Single substitutions in a minibinder against an Aphanomyces astaci peptidylprolyl isomerase

Target, the peptidylprolyl isomerase or one domain of it: MELSKTIGEQSIVGVKVDLATQCKAQGNEAFKSKEFRRAEGYYKKGLQFLEAPQTCQYSQEELMTVGPVLATLHVNIAACCLQGSTVDSAKCILHCTQAIKHDPLNVKAWYRRSQAFMKQKEFALAKDDVTHALGLDQQPSTSIVTLRRHLVALQAASAKVKAAEIASFQHIFRS

Starting minibinder, 75 residues: MSPPDREEREILDELQAVLQELIQKEPDDEAARQRLKARFEALRARFENRQPGEDAELTRSVEEHIEFLEALLKN

Co-folded model of the target and the binder:
């Protein structure tokens, strides 16, 4: 096996994190191969390792390690929901919301939830989330350029829907 | 390390091996799942019938791994 530097044994929390990290790696390999359902399966398996048993409670110190891993797994599931021919925006929103709960500093979680809200034409909610993502300091995984491009697209889509509503309203009153 | 502590360590190592194999098996390989479940149940029985060791942290770790595997292998 591998060399241990301590006379103790690895804690159960450490075991769970290691297993979940291996699941994340397996999911990432499937995602790169565009096998999004298979990738999602591995990410969910990682969540199961971290959440079992149902009576499991993490200390505040343990949550500093476990929380970001839970958030990353949820964000990766959300990314799977945005792929393919049929986007599941509702599922994406649920997982991004869980990711934000576990790690509110996860820029990708806010960004992907904004994308999902935009798909649902919930433009105010989408704007709130991308604005929050833009306001977060230290964004190592998502560039400001990507977030600003998304905000511009969101504003354009919102304006298009508003213009269509005005035209429909004018038609009703002419008849 | 006392002989009972050594026994608990051996059980812990085997429980961790079961966890690693559980990751490596294909999701729908039910035969592999049942073999791993049987290995786990034997390890749980071996722990329950053991001479208790003196290392309380080791014993707690084994108990935590057993609880974890029970949840993972529950149908």
């Amino acid at each position: 096996m591998e060399l241990s530097k301590t006379i103790g044994e690895q804690s159960i929390v450490g075991v769970k994190v290691d297993l979940a990290t291996q699941c994340k790696a397996q999911g990432n390999e499937a995602f790169k191969s565009k096998e999004f359902r298979r990738a999602e399966g591995y990410y969910k398996k990682g969540l199961q390792f971290l959440e079992a048993p149902q009576t499991c409670q993490y200390s505040q110190e343990e949550l500093m390690t476990v929380g970001p891993v839970l958030a990353t797994l949820h964000v990766n599931i959300a990314a799977c929901c945005l792929q393919g021919s049929t986007v599941d925006s509702a599922k994406c929103i649920l997982h991004c919301t869980q990711a934000i709960k576990h790690d509110p500093l996860n820029v990708k979680a806010w960004y992907r939830r904004s994308q999902a809200f935009m798909k649902q034409k919930e433009f105010a909610l989408a704007k709130d989330d991308v604005t929050h993502a833009l306001g977060l300091d230290q964004q190592p995984s998502t560039s400001i350029v990507t977030l600003r491009r998304h905000l511009v697209a969101l504003q354009a889509a919102s304006a298009k829907v508003k213009a269509a509503e005005i035209a429909s309203f004018q038609h009703i009153f002419r008849s | 390390m006392s002989p009972p502590d050594r026994e608990e360590r051996e059980i812990l190592d085997e429980l961790q091996a079961v966890l690693q194999e559980l990751i490596q098996k294909e999701p729908d390989d039910e035969a592999a799942r049942q073999r791993l479940k049987a290995r786990f149940e034997a390890l749980r029985a071996r722990f329950e019938n053991r001479q208790p060791g003196e290392d309380a942290e080791l014993t707690r770790s084994v108990e935590e791994h057993i609880e974890f595997l029970e949840a993972l292998l529950k149908n």

The site was a largely helical surface of the target with adjoining loops. From helix 1 of the starting binder, L19 rested on target L19, I23 lay against target L19, Q22 and F49, and L22 and I23 made backbone hydrogen bonds to target K45. From helix 3, E64 and H65 met target I12, E67 and A71 met target P53, and L72 covered target F49 and A52. Binder F68 spanned target I12, K16, L19, F49 and A52.

All structures and effects were computed, and none was confirmed by experiment. Each round made one substitution in the parent sequence, meaning the best binder up to that point.

In round 1, H65L in helix 3 left predicted affinity about as it was. The histidine had leaned on target I12, whereas the leucine met target I7. The binder shifted, parting its I23 from target Q22 and its E64 from target I12. The new nonpolar contact may have offset these losses, and the starting design remained the parent sequence.

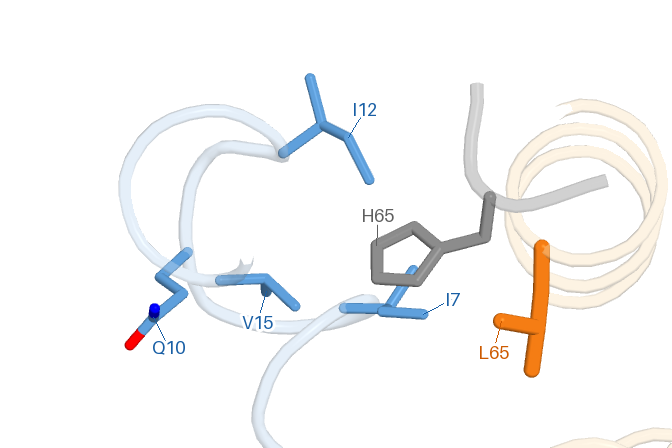
H65L beside target I7, Q10, I12 and V15, with the old side chain in gray, the new one in orange and target residues in blue. Each close-up shows one of several predicted models, with close polar atoms joined by dashes; the text counts only contacts that most of the models share.

In round 2, grafting S61Y onto the parent sequence greatly tightened its predicted grip. The helix 3 serine had made no lasting contact, while the tyrosine hydrogen bonded to the backbone of target Q10, and binder L58 settled against target I7. The large aromatic side chain probably bridged a gap to the target loop that serine could not span. S61Y was carried forward.

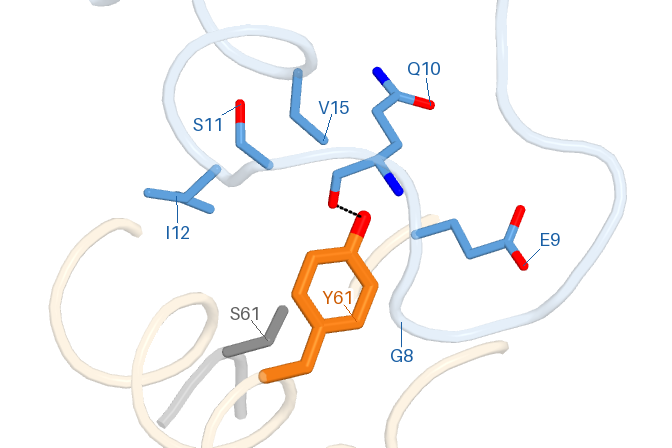
S61Y with target residues G8 to I12 and V15.

With L19Y in round 3, modelled binding was essentially unaffected. The helix 1 leucine had touched only target L19, and the tyrosine added target L3, I7 and V15. Binder Q16 and Q20 also engaged target I7 and E2, respectively. However, binder I23 lost target F49, L58 lost target I7 and L72 lost target A52. The larger ring seemed to redistribute contact without net benefit and was not kept.

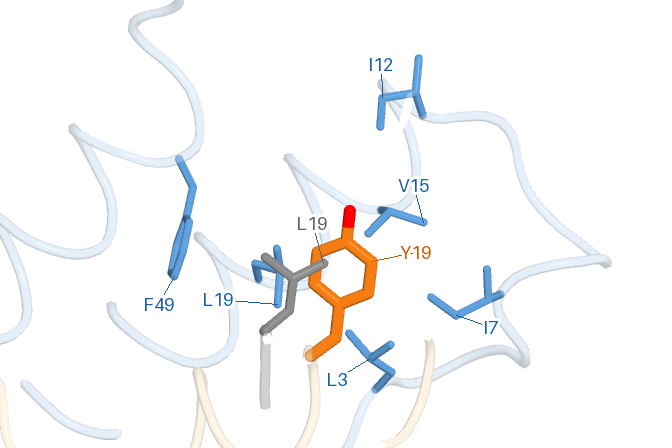
L19Y among target L3, I7, I12, V15, L19 and F49.

Against the parent sequence, R9K in round 4 was predicted to give a comparable binder. The helix 1 arginine had only grazed target I7, and the lysine made no steady contact, although binder L72 picked up target Q48. Exchanging one positive side chain for another at the margin presumably mattered little. R9 stayed.

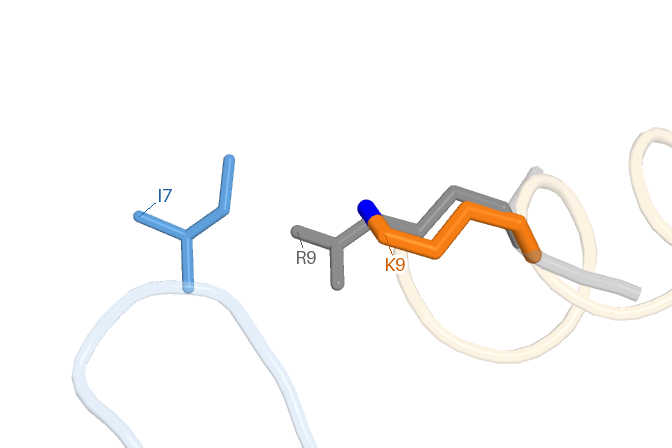
R9K and target I7.

Round 5 evaluated L72G, and this variant was predicted to bind far more weakly than the parent sequence. The leucine, in helix 3, had covered target F49 and A52, but glycine merely brushed target Q48. Binder F68 lost target A52 while gaining target I12, and binder L22 gained target F49. Removing the side chain likely uncovered a hydrophobic patch, and glycine may also have destabilized the helix. L72 was retained.

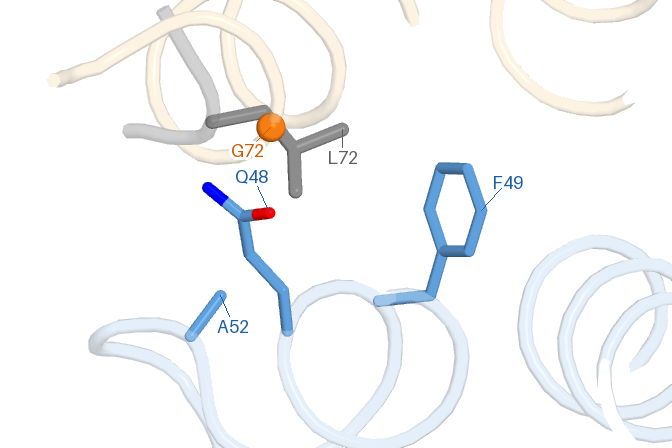
L72G with target Q48, F49 and A52.

In round 6, L12Q weakened predicted affinity. The helix 1 leucine had only skimmed target I7, and glutamine held no contact. Elsewhere, binder R9 gained a hydrogen bond to the backbone of target I7, and binder L72 reached target Q48. These contacts did not explain the decline. The substitution was discarded.

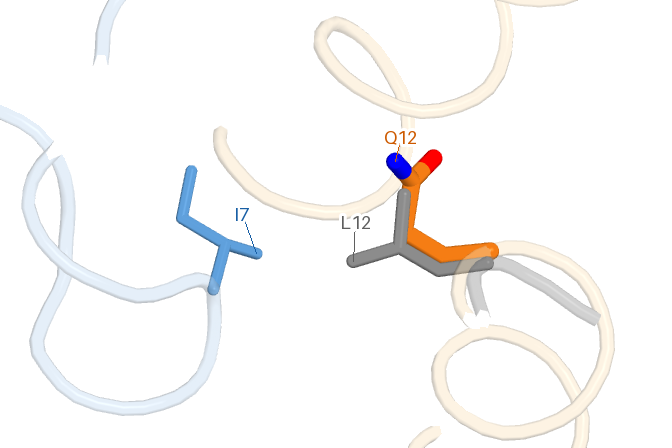
L12Q and target I7.

In round 7, introducing Y61H into the parent sequence greatly loosened its modelled grip. Histidine lost the hydrogen bond to the backbone of target Q10 and found no other steady contact, and binder L58 left target I7. The smaller, more polar ring apparently could not engage the loop as tyrosine had. Y61 stayed in place.

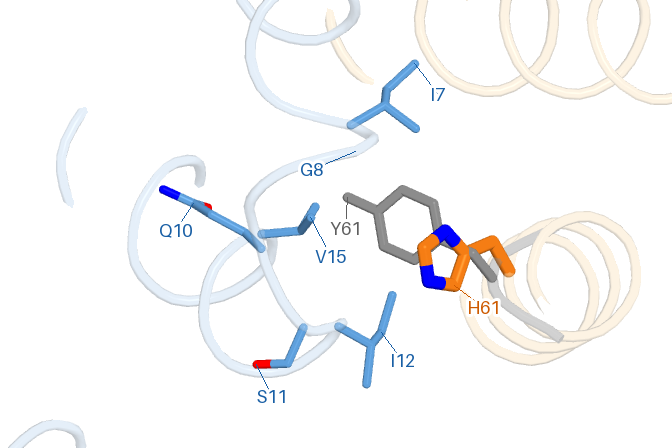
Y61H with target I7, G8, Q10, S11, I12 and V15.

With Q24L in round 8, predicted binding suffered. Both side chains made only glancing contact from helix 1 with target Q26, and binder L72 gained target Q48, so the contacts offered no clear cause. A polar residue may simply be better suited to this edge of the interface. Q24 was kept.

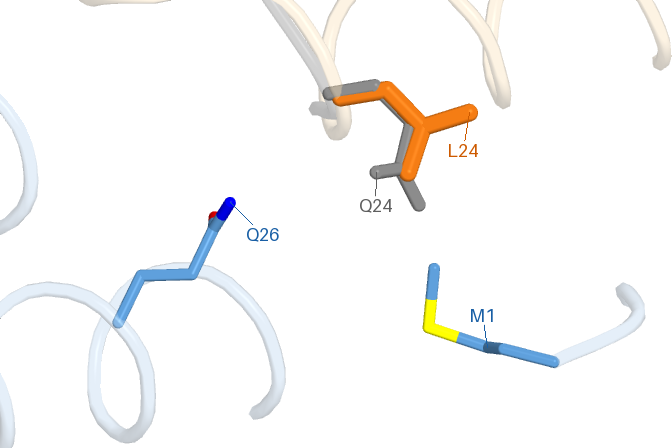
Q24L with target M1 and Q26.

Relative to the parent sequence, E26D in round 9 was predicted to make a poorer binder. The glutamate, in the loop after helix 1, had formed a salt bridge with target R38, whereas aspartate had no stable partner. Aspartate carries the same charge but is one methylene shorter, which suggested that the pairing depended on reach. E26 was retained.

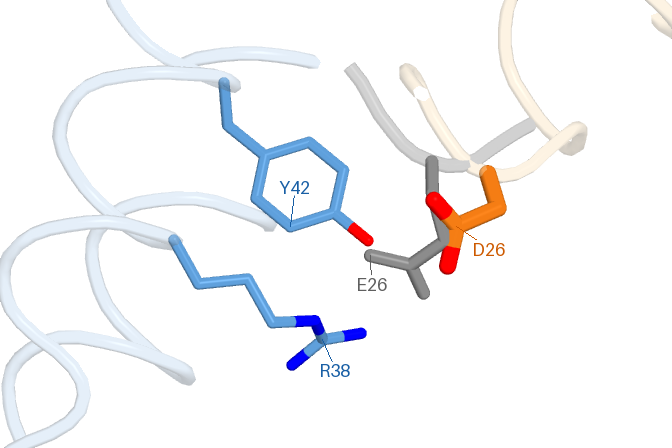
E26D with target R38 and Y42.

Round 10 evaluated L58Q, which was expected to bind about as strongly as the parent sequence. The helix 3 leucine had rested on target I7, and glutamine gave up that contact. It therefore seemed dispensable, and was unlikely to explain the large effects in rounds 2 and 7, where it had appeared and disappeared. The parent sequence was unchanged.

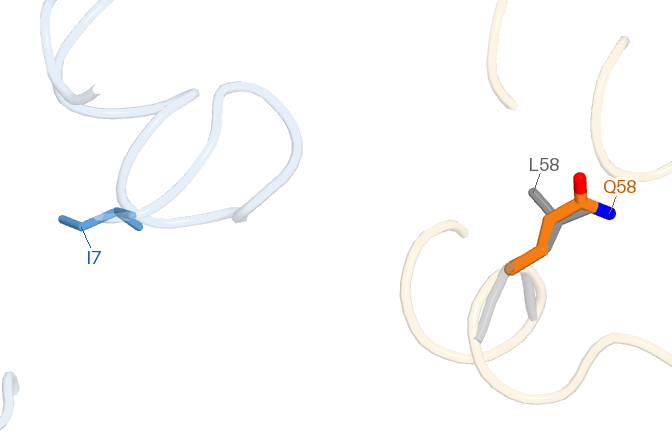
L58Q and target I7.

In round 11, Y61F left computed affinity roughly where it was. Lacking the hydroxyl, phenylalanine lost the hydrogen bond to target Q10 and lay against target S11 instead. Taken with the serine and histidine results, this suggested that a six-membered aromatic ring beside the loop mattered more than the hydrogen bond itself. Tyrosine remained in the parent sequence.

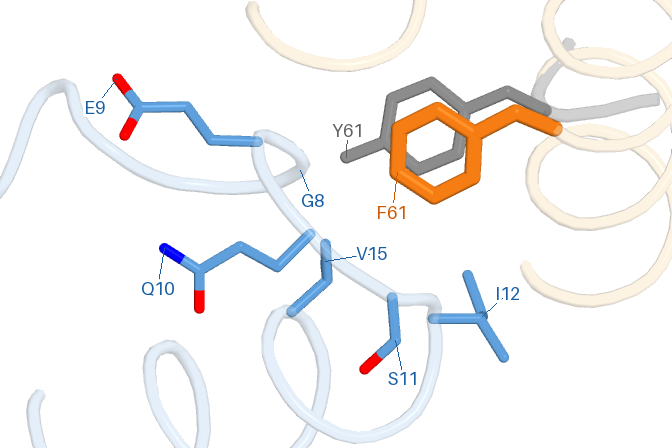
Y61F with target residues G8 to I12 and V15.

In round 12, placing P27R in the parent sequence sharply weakened its predicted hold. The loop proline had nestled against target G41 and Y42. The arginine variant could not be placed reliably on the target, so its contacts were unknown. Proline may have both shaped the binder loop and fitted the surface over the glycine, where a long positive side chain could be repelled by target R38 and K45. P27 was kept.

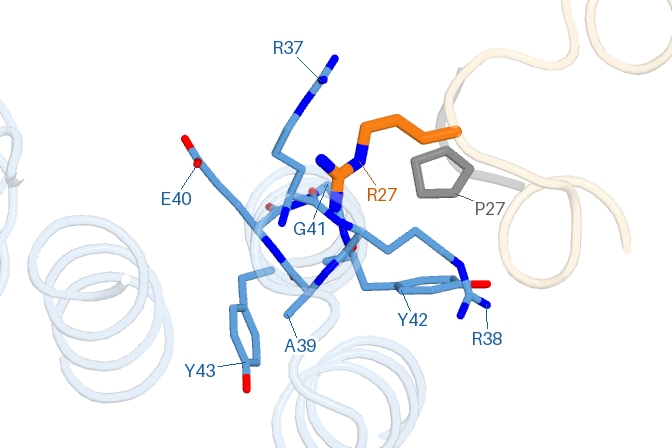
P27R, laid onto the pose of the parent sequence, with target residues R37 to Y43.

With E64I in round 13, modelled binding suffered badly. Isoleucine sat against target I12 from helix 3, as glutamate had, but neighboring binder H65 lost its contact with that residue. This alone hardly explained so large a drop, since the same contact had been lost harmlessly in round 1. The β-branched side chain may have disturbed the local fit of the helix. E64 stayed.

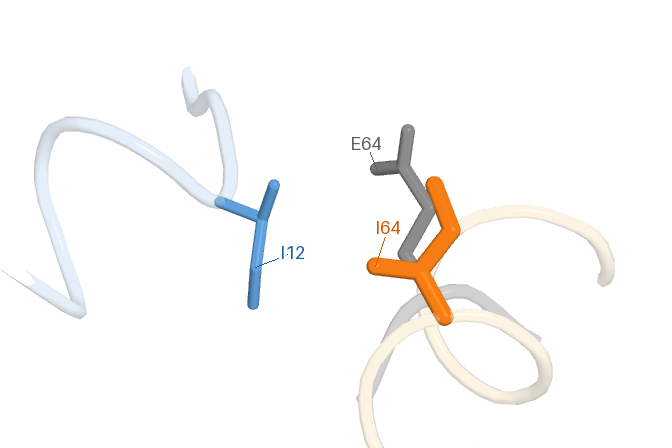
E64I and target I12.

Against the parent sequence, I23A in round 14 was predicted to yield a better binder. Alanine gave up the isoleucine's contacts with target L19 and Q22, but still touched target F49 and preserved the backbone hydrogen bonds to target Q26 and K45. Binder Q20 gained a hydrogen bond to target Q22, L72 reached target Q48, and L58 left target I7. The smaller side chain may have relieved crowding along helix 1 and made room for the glutamines to pair. I23A was carried forward.

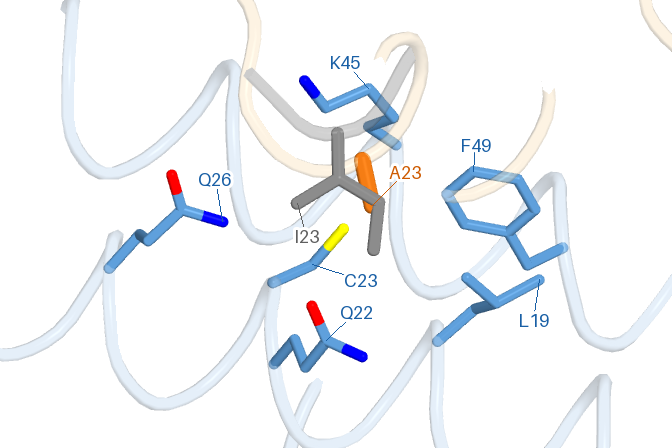
I23A among target L19, Q22, C23, Q26, K45 and F49.

Round 15 evaluated E57R, and its predicted binding was similar to that of the new parent sequence. The helix 3 glutamate had lightly touched target L3 and S4, and the arginine lightly touched target L3 and T6. The charge reversal was probably tolerated because neither residue engaged the target closely. It was not adopted.

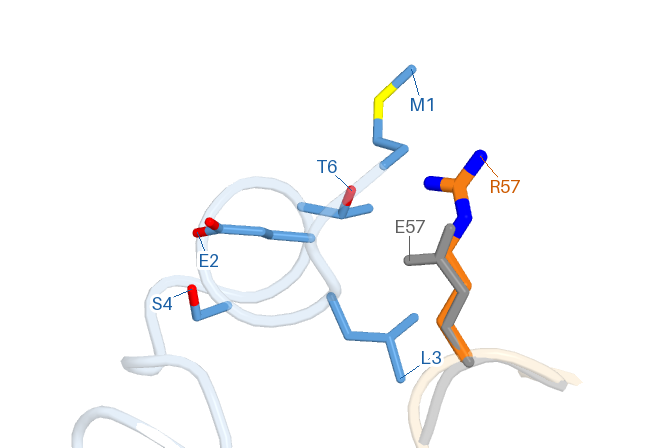
E57R with target M1, E2, L3, S4 and T6.

The best design overall combined S61Y and I23A. Its interface was modelled with confidence, and it was predicted to bind far better than the starting design.

Final sequence: MSPPDREEREILDELQAVLQELAQKEPDDEAARQRLKARFEALRARFENRQPGEDAELTRYVEEHIEFLEALLKN

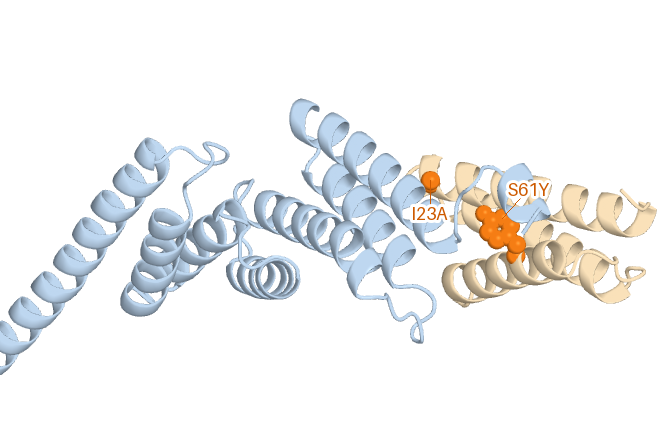
The final complex, with the target in pale blue, the binder in pale orange and the side chains from I23A and S61Y as orange spheres.

The predictions favored a binder that covered the nonpolar surface around target L19, F49 and A52. Binder L19, F68, A71 and L72 did so, with a substantial hydrophobic side chain apparently needed at 72, although F68 and A71 were never varied. At one end of this surface, binder position 61 favored tyrosine or phenylalanine beside target Q10 and S11. At the other, the binder loop favored a glutamate at 26, long enough to reach target R38, and a proline at 27 against target G41 and Y42. Between them, a small alanine at binder position 23 was preferred to isoleucine, accompanied by a hydrogen bond from binder Q20 to target Q22 and backbone hydrogen bonds from binder L22, A23 and K25 to target K45.

In the binder, the predictions argued most strongly against glycine at 72, serine or histidine at 61, arginine at 27 and isoleucine at 64, and also against aspartate at 26, glutamine at 12 and leucine at 24. Positions 9, 19, 57, 58 and 65 each tolerated the one substitution tried. Added bulk or hydrophobicity did not in itself improve predicted binding, which seemed to depend on matching each side chain's size and reach to its part of the target.